The target is phosphoglucosamine mutase from Gammaproteobacteria.

Target sequence: MSNRKYFGTDGIRGRVGDAPITPEFVLKLGWAAGKVLARHGSRKIIIGKDTRISGYMLESALEAGLAAAGLSASFTGPMPTPAIAYLTRAFRAEAGIVISASHNPFYDNGIKFFSIEGTKLPDDVEEAIEAEMEKELTCVDSAELGKASRIVDAAGALH

Starting minibinder: PDKELEKLIKELFKELEIEEDIRKELVKEFRKIAKKIPNPTEVLIKILKVMLLKVKNPEEREIIINMIKILKIILRKQEEENQ

Modelled complex:
Amino acid sequence: MSNRKYFGTDGIRGRVGDAPITPEFVLKLGWAAGKVLARHGSRKIIIGKDTRISGYMLESALEAGLAAAGLSASFTGPMPTPAIAYLTRAFRAEAGIVISASHNPFYDNGIKFFSIEGTKLPDDVEEAIEAEMEKELTCVDSAELGKASRIVDAAGALH
Amino acid sequence: PDKELEKLIKELFKELEIEEDIRKELVKEFRKIAKKIPNPTEVLIKILKVMLLKVKNPEEREIIINMIKILKIILRKQEEENQ
């Protein structure tokens, strides 16, 4: 029996503004993912989005959550889902995240995660993220805040 | 190696909603480029440049241009590691 509340085959998708695709939820998701992924290593993550206007809002929420959890990330800007999967593997990033609903109507969006292999996250990692989402959000000390960078600006940003 | 890259390119066609006649042309160009160039990052850059010549939608063009910029960074890092 599946224990996933939010993660489906195509990540977490829905109508923007309705649960679960809200800025509050995505901030919490970024925080929970950051807590879980930081446990697994020192590698950074890579994040892209499509060109939907809601992507800017959701990206900002995701960034704030990741920073609060202490996980650093590199942002590519507009990038198709298959390209994020490839870049995650090519850069050896701990994980990749894409803010996209691919062919869904324009009023939808979604969050999809990729493993370092460029494939779906392991089930236990997804389960750990959902378990972390049930906890109260806490922010790391300011000296430990996750750092956001634009991948074009720094070749070493993913290390 | 060409199988994973060809799969990526076909998924990109679908994601970017590339027209079928253009997809057929791009597959032909991909095969020509892949025969000559062993580095998959370099192949991907070249096929994206060909796509940019045929794609007119400004948002899609922005995406393709961004992909090329990032892949050039990867290519430079690969070349530095091989030096």

Every structure and outcome here is a computed prediction, not a laboratory measurement.

Introduce Leu44Met/Ile74Leu and what you get is an improvement in predicted binding. On the binder's fourth helix, Ile74 touches target Phe91, while leucine, branching farther from the backbone, also reaches Ala90. On the third helix, Met44 gives up leucine's contact with target Tyr86. The better hydrophobic fit at 74 is the likelier benefit, and both swaps enter the baseline, the best design so far.

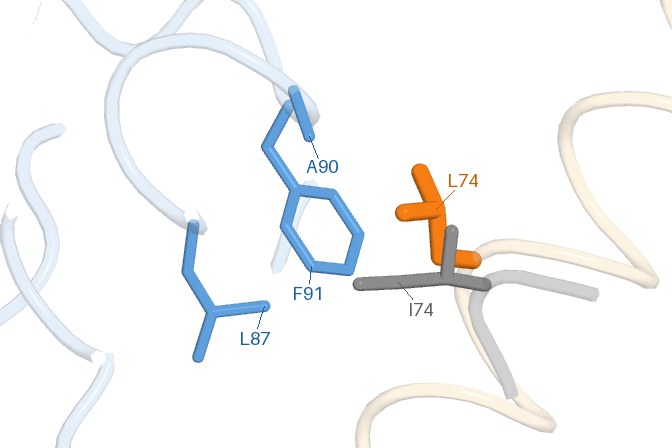
Ile74Leu beside target Leu87, Ala90 and Phe91, with the old side chain gray, the new one orange and target residues blue. In every panel, a dashed line is a polar contact in that particular model; the text counts only contacts that most of the models share.

Following Leu71Trp/Leu74Thr, the binder is expected to bind much more weakly, and no reliable complex emerges. Leu71, also on the fourth helix, only grazes target Tyr86 and Leu87. Tryptophan may be too large there, or threonine too small and polar to cover target Ala90 and Phe91. The baseline stands.

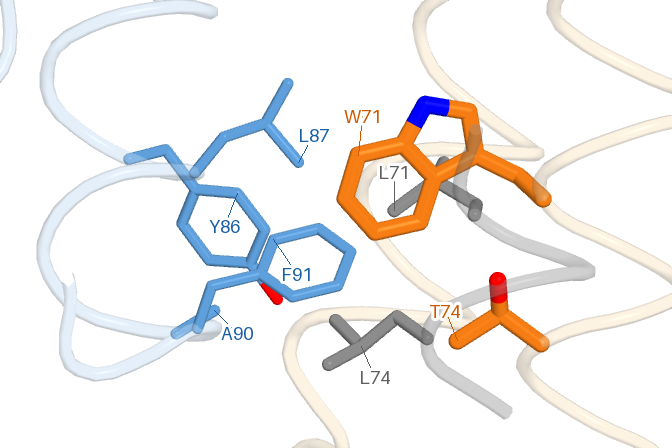
Leu71Trp/Leu74Thr laid onto the earlier design's pose, near target Tyr86, Leu87, Ala90 and Phe91.

Checked in silico, Val27Ile/Met44Leu looks like an upgrade. Restoring Leu44 restores the packing against target Tyr86. Position 27, on the second helix, has no lasting target contact with either side chain, so any contribution from it is probably indirect. Both swaps are kept.

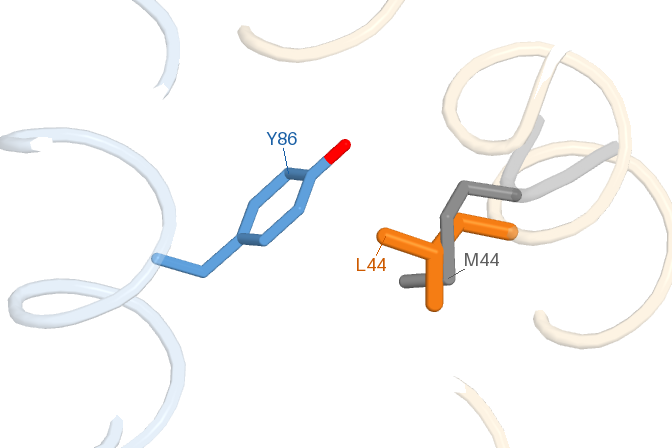
Met44Leu beside target Tyr86.

Introduce Lys14Asp/Glu17Asp and predicted binding improves. Near the end of the first helix, Lys14 merely brushes target His103, whereas Asp14 forms a backbone hydrogen bond with it. In the following loop, the shorter Asp17 loses glutamate's hydrogen bond and most of its packing with that histidine. This exchange does not clearly explain the gain, but the pair joins the baseline.

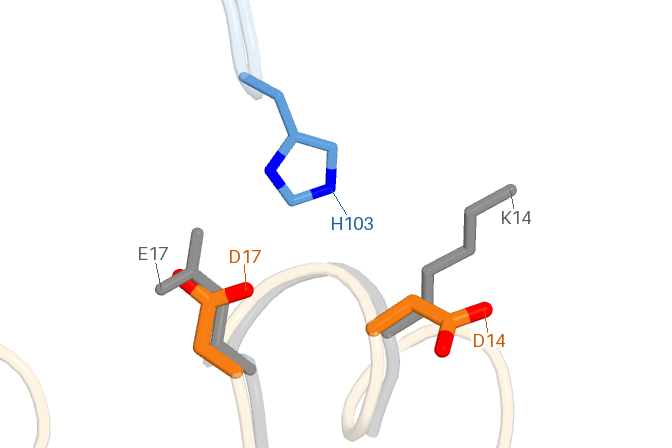
Lys14Asp/Glu17Asp around target His103.

Following Glu62Ala/Arg76Ala, the binder is predicted to bind about as strongly as before. Both positions lie on the fourth helix, where Glu62 skims target Thr51 and Pro78, and Arg76 skims target Ala155. The alanines make no lasting contact, which suggests these marginal touches are worth little. The baseline is unchanged.

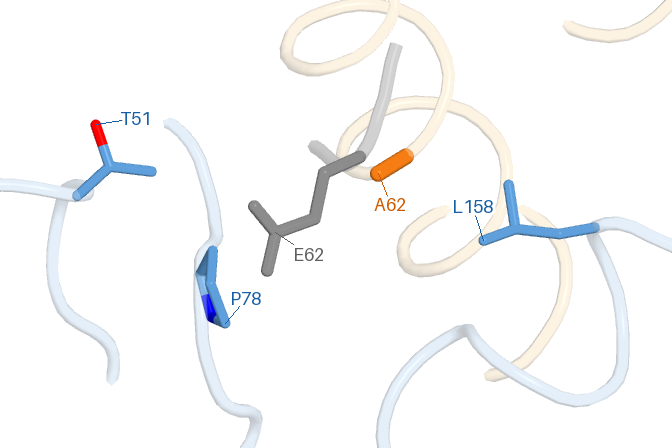
Glu62Ala near target Thr51, Pro78 and Leu158.

Checked in silico, Leu12Ile/Ile37Val looks like a wash. Leu12, on the first helix, rests against target Pro80 and Pro82, which isoleucine hardly reaches. Loop position 37 stays clear of the target either way. Close packing at 12 appears dispensable, and neither swap is adopted here.

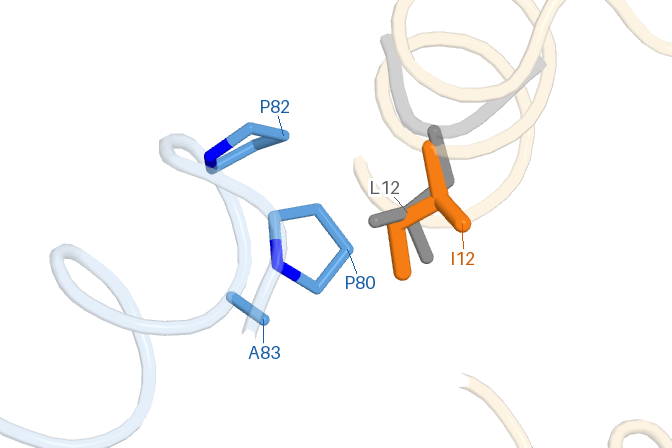
Leu12Ile near target Pro80, Pro82 and Ala83.

Introduce Leu44Glu/Glu62Ile and the result is a steep decline in predicted binding. Glu44 still lies against target Tyr86 and adds a hydrogen bond, but binder Thr41 and Leu71 lose their contacts with that ring, and binder Asn66 loses its bond to the backbone of target Thr76. Ile62 remains marginal. A new hydrogen bond may not repay the cost of stripping water from a carboxylate. The pair is dropped.

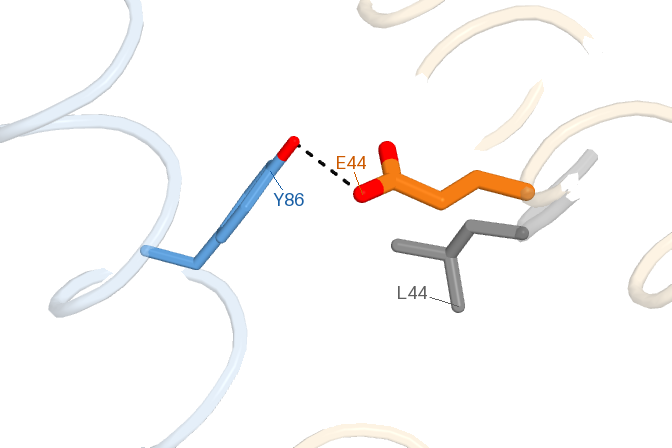
Leu44Glu beside target Tyr86.

Following Leu12Ile/Ile70Val/Leu71Phe, the binder is expected to bind more strongly. Phe71 covers target Leu87 as well as Tyr86. Beside it, the smaller Val70 keeps target Leu87 and picks up Met79, giving up Thr76, Phe91 and Ile151. Ile12 just grazes target Pro82. Elsewhere, binder Glu4 gains a salt bridge to target Arg89, and binder Leu5 and Ile73 gain packing. Since Leu12Ile was part of a neutral trial, the repacking at 70 and 71 is the likelier cause. All three swaps carry forward.

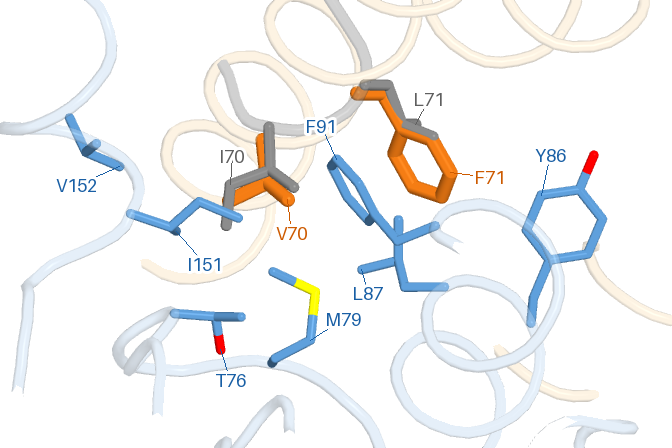
Ile70Val/Leu71Phe among target Thr76, Met79, Tyr86, Leu87, Phe91 and Ile151.

Checked in silico, Leu44Glu/Ile73Val/Leu74Phe looks like a downgrade. Glu44 now makes no lasting contact with target Tyr86. On the fourth helix, Val73 retains target Ile151 but loses isoleucine's reach to Phe91 and Ala155. Phe74 leaves target Ala90 and extends to Ile46, Leu87 and Ile151 while keeping Phe91. Its wider reach seems not to offset the packing lost at 44 and 73, and the baseline stays.

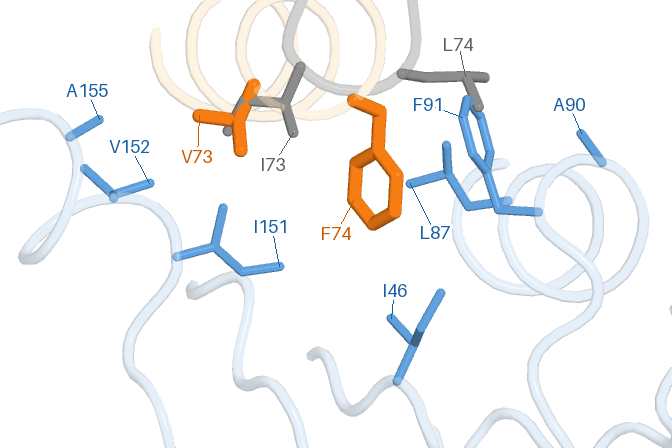
Ile73Val/Leu74Phe near target Ile46, Leu87, Ala90, Phe91, Ile151 and Ala155.

Introduce Leu5Met/Glu15Gln/Leu74Tyr and predicted binding declines. On the first helix, Met5 still meets target Tyr86, and the uncharged Gln15 still lies on target Pro80 and Pro82. Tyr74 adds target Leu87 to Ala90 and Phe91, but binder Val70 and Ile73 lose their hold on Leu87 and Phe91, respectively. As with phenylalanine, a ring at 74 may crowd its neighbors. None of the swaps is kept.

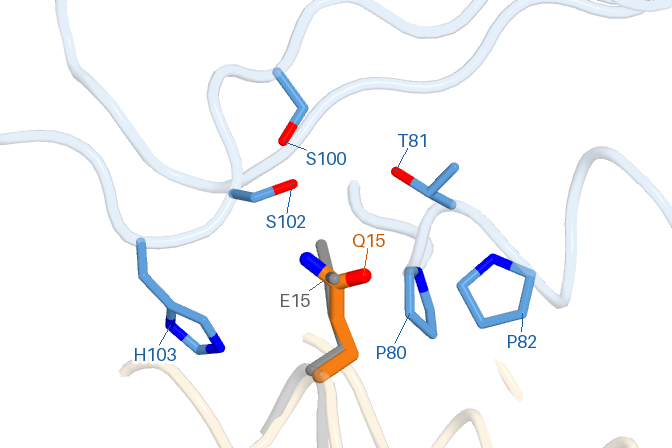
Glu15Gln near target Pro80, Pro82 and His103.

Following Glu11Val/Asn66Phe/Arg76Tyr, the binder is expected to bind far more weakly, with no dependable placement on the target. In the baseline, Glu11 on the first helix lies against target Pro82, and Arg76 has no lasting contact. Asn66, on the fourth helix, hydrogen bonds to the backbone of target Thr76 and Pro78. A phenyl ring cannot replace that amide, making Asn66Phe the leading suspect, though it is not tested alone. The baseline is retained.

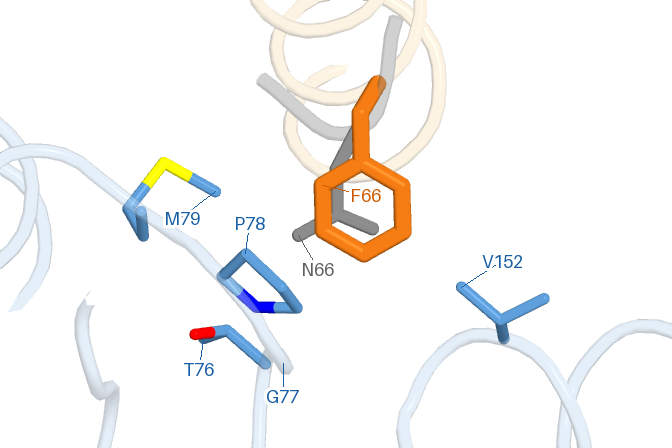
Asn66Phe by target Thr76, Gly77, Pro78 and Met79.

Checked in silico, Glu4Arg/Leu16Val looks like a downgrade. Early in the first helix, the salt bridge from Glu4 to target Arg89 gives way to two positive charges close together. Position 16 only brushes target Pro80 with either side chain. Repulsion is the simplest explanation, and the swaps are discarded.

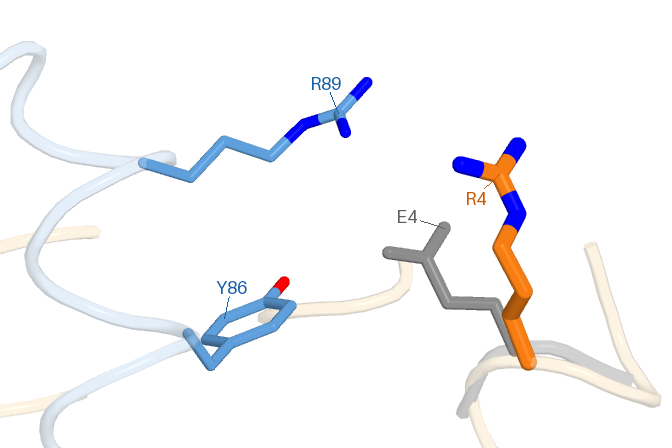
Glu4Arg near target Tyr86 and Arg89.

Introduce Ile12Tyr/Glu15Asp and what you get is weaker predicted binding. Tyr12 reaches target Pro80, where isoleucine only grazed Pro82. The shorter Asp15 leaves both prolines and hydrogen bonds to target His103, while binder Asp14 loses its own bond there. Binder Leu5 and Leu44 also slip off target Tyr86. The new contacts seem to come at the expense of useful ones, and the baseline holds.

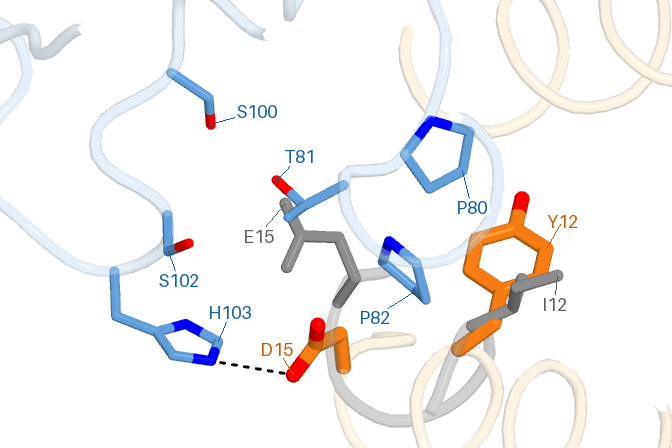
Ile12Tyr/Glu15Asp near target Pro80, Pro82 and His103.

Following Glu15Asp/Phe71Tyr, the binder is predicted to bind much more weakly. Here Asp15 stays on target Pro80 and Pro82. Tyr71 keeps target Tyr86 and Leu87, adds Met79 and Ala83, and hydrogen bonds to the Ala83 backbone, while binder Leu5 and Ile73 lose packing. The previous trial also carried Asp15 and fell less, which hints that the hydroxyl fits poorly in this hydrophobic patch despite its bond. Neither swap is kept.

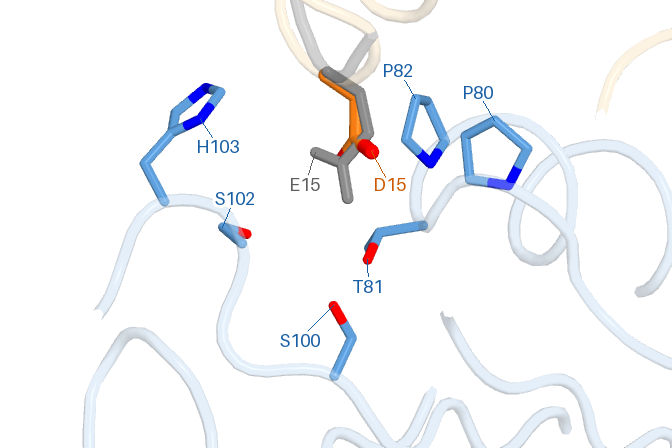
Glu15Asp near target Pro80, Pro82 and His103.

Checked in silico, Met67Ser/Val70Ile looks like a downgrade. Met67, on the fourth helix, lies across target Met79 and Pro80, which the small, polar serine scarcely touches. Ile70 keeps valine's contacts and adds target Thr76, Ile151 and Val152. Isoleucine served at 70 in earlier baselines, so the missing methionine is the likelier problem. The baseline remains.

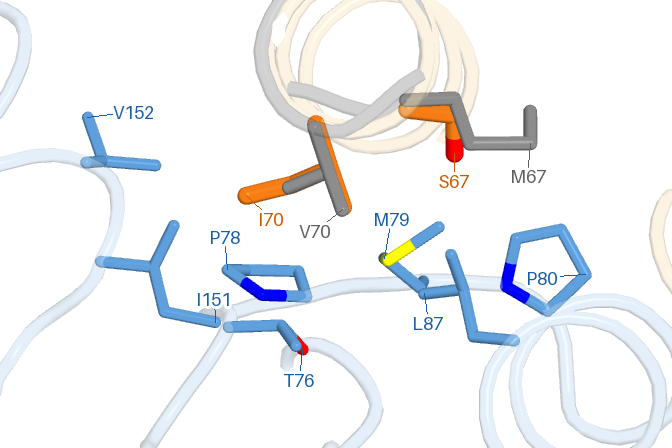
Met67Ser/Val70Ile near target Thr76, Met79, Pro80, Leu87, Ile151 and Val152.

Introduce Glu15Phe/Ile63Ser and predicted binding falls. Phe15 keeps both target prolines and extends to Asp50 and Thr81, placing a nonpolar ring by polar groups. On the fourth helix, Ser63 keeps target Pro80 but loses isoleucine's contact with Thr51, and binder Asn66 loses its bond to target Thr76. Either swap could be responsible, and both are dropped.

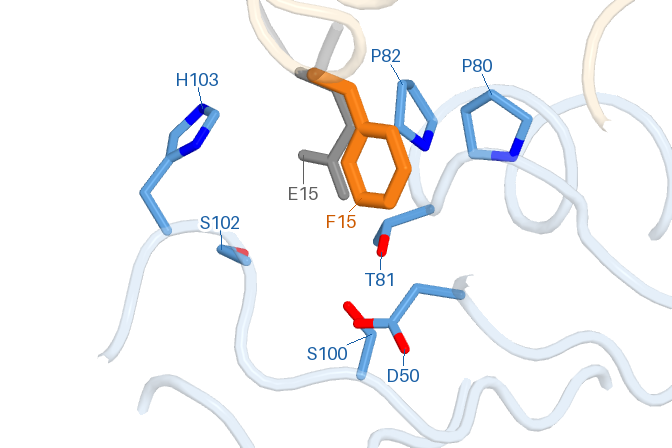
Glu15Phe near target Asp50, Pro80, Thr81 and Pro82.

Following Glu4Trp/Leu5Met, the binder is expected to bind more weakly. Trp4 trades the salt bridge with target Arg89 for packing on Tyr86, which Met5 no longer contacts. Together with the Glu4Arg trial, this suggests that an acid suits position 4. The baseline stands.

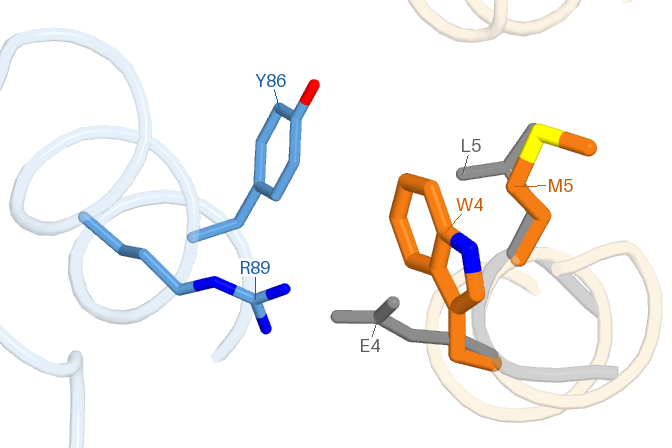
Glu4Trp/Leu5Met near target Tyr86 and Arg89.

The best design overall is the one from the eighth trial, differing from the start by Leu12Ile/Lys14Asp/Glu17Asp/Val27Ile/Ile70Val/Leu71Phe/Ile74Leu. It is predicted to bind far better, with a confidently modelled interface.

Final sequence: PDKELEKLIKEIFDELDIEEDIRKELIKEFRKIAKKIPNPTEVLIKILKVMLLKVKNPEEREIIINMIKVFKILLRKQEEENQ

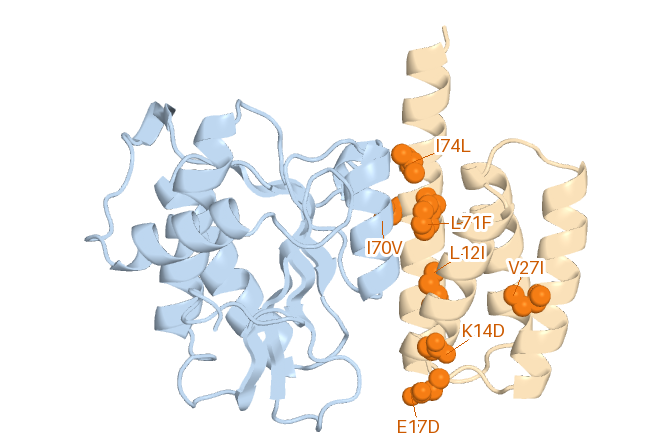
The final complex, with the target pale blue, the binder pale orange and side chains that differ from the start as orange spheres.

The predictions favor a closely fitted hydrophobic face against the target helix bearing Tyr86, Leu87, Ala90 and Phe91. Binder Leu5, Leu8 and Leu44 gather around Tyr86, while the fourth helix supplies a small Val70, an aromatic but nonpolar Phe71, and medium aliphatic side chains in Ile73 and Leu74. Binder Ile63 and Met67 extend this face over the target loop at Pro80.

Around that core, the predictions favor an acid at binder position 4 facing target Arg89, an amide at 66 for the backbone of target Thr76 and Pro78, and glutamate at 15 over target Pro80 and Pro82, with binder Asp14 beside target His103. Binder positions 62 and 76 tolerate alanine.

They disfavor a positive charge at binder position 4, a carboxylate at 44, tyrosine or tryptophan at 71, rings at 66 or 74, and small polar residues at 63, 67 or 74. Because the swaps come in groups, these preferences are inferences, and extra contacts or hydrogen bonds alone do not ensure better predicted binding.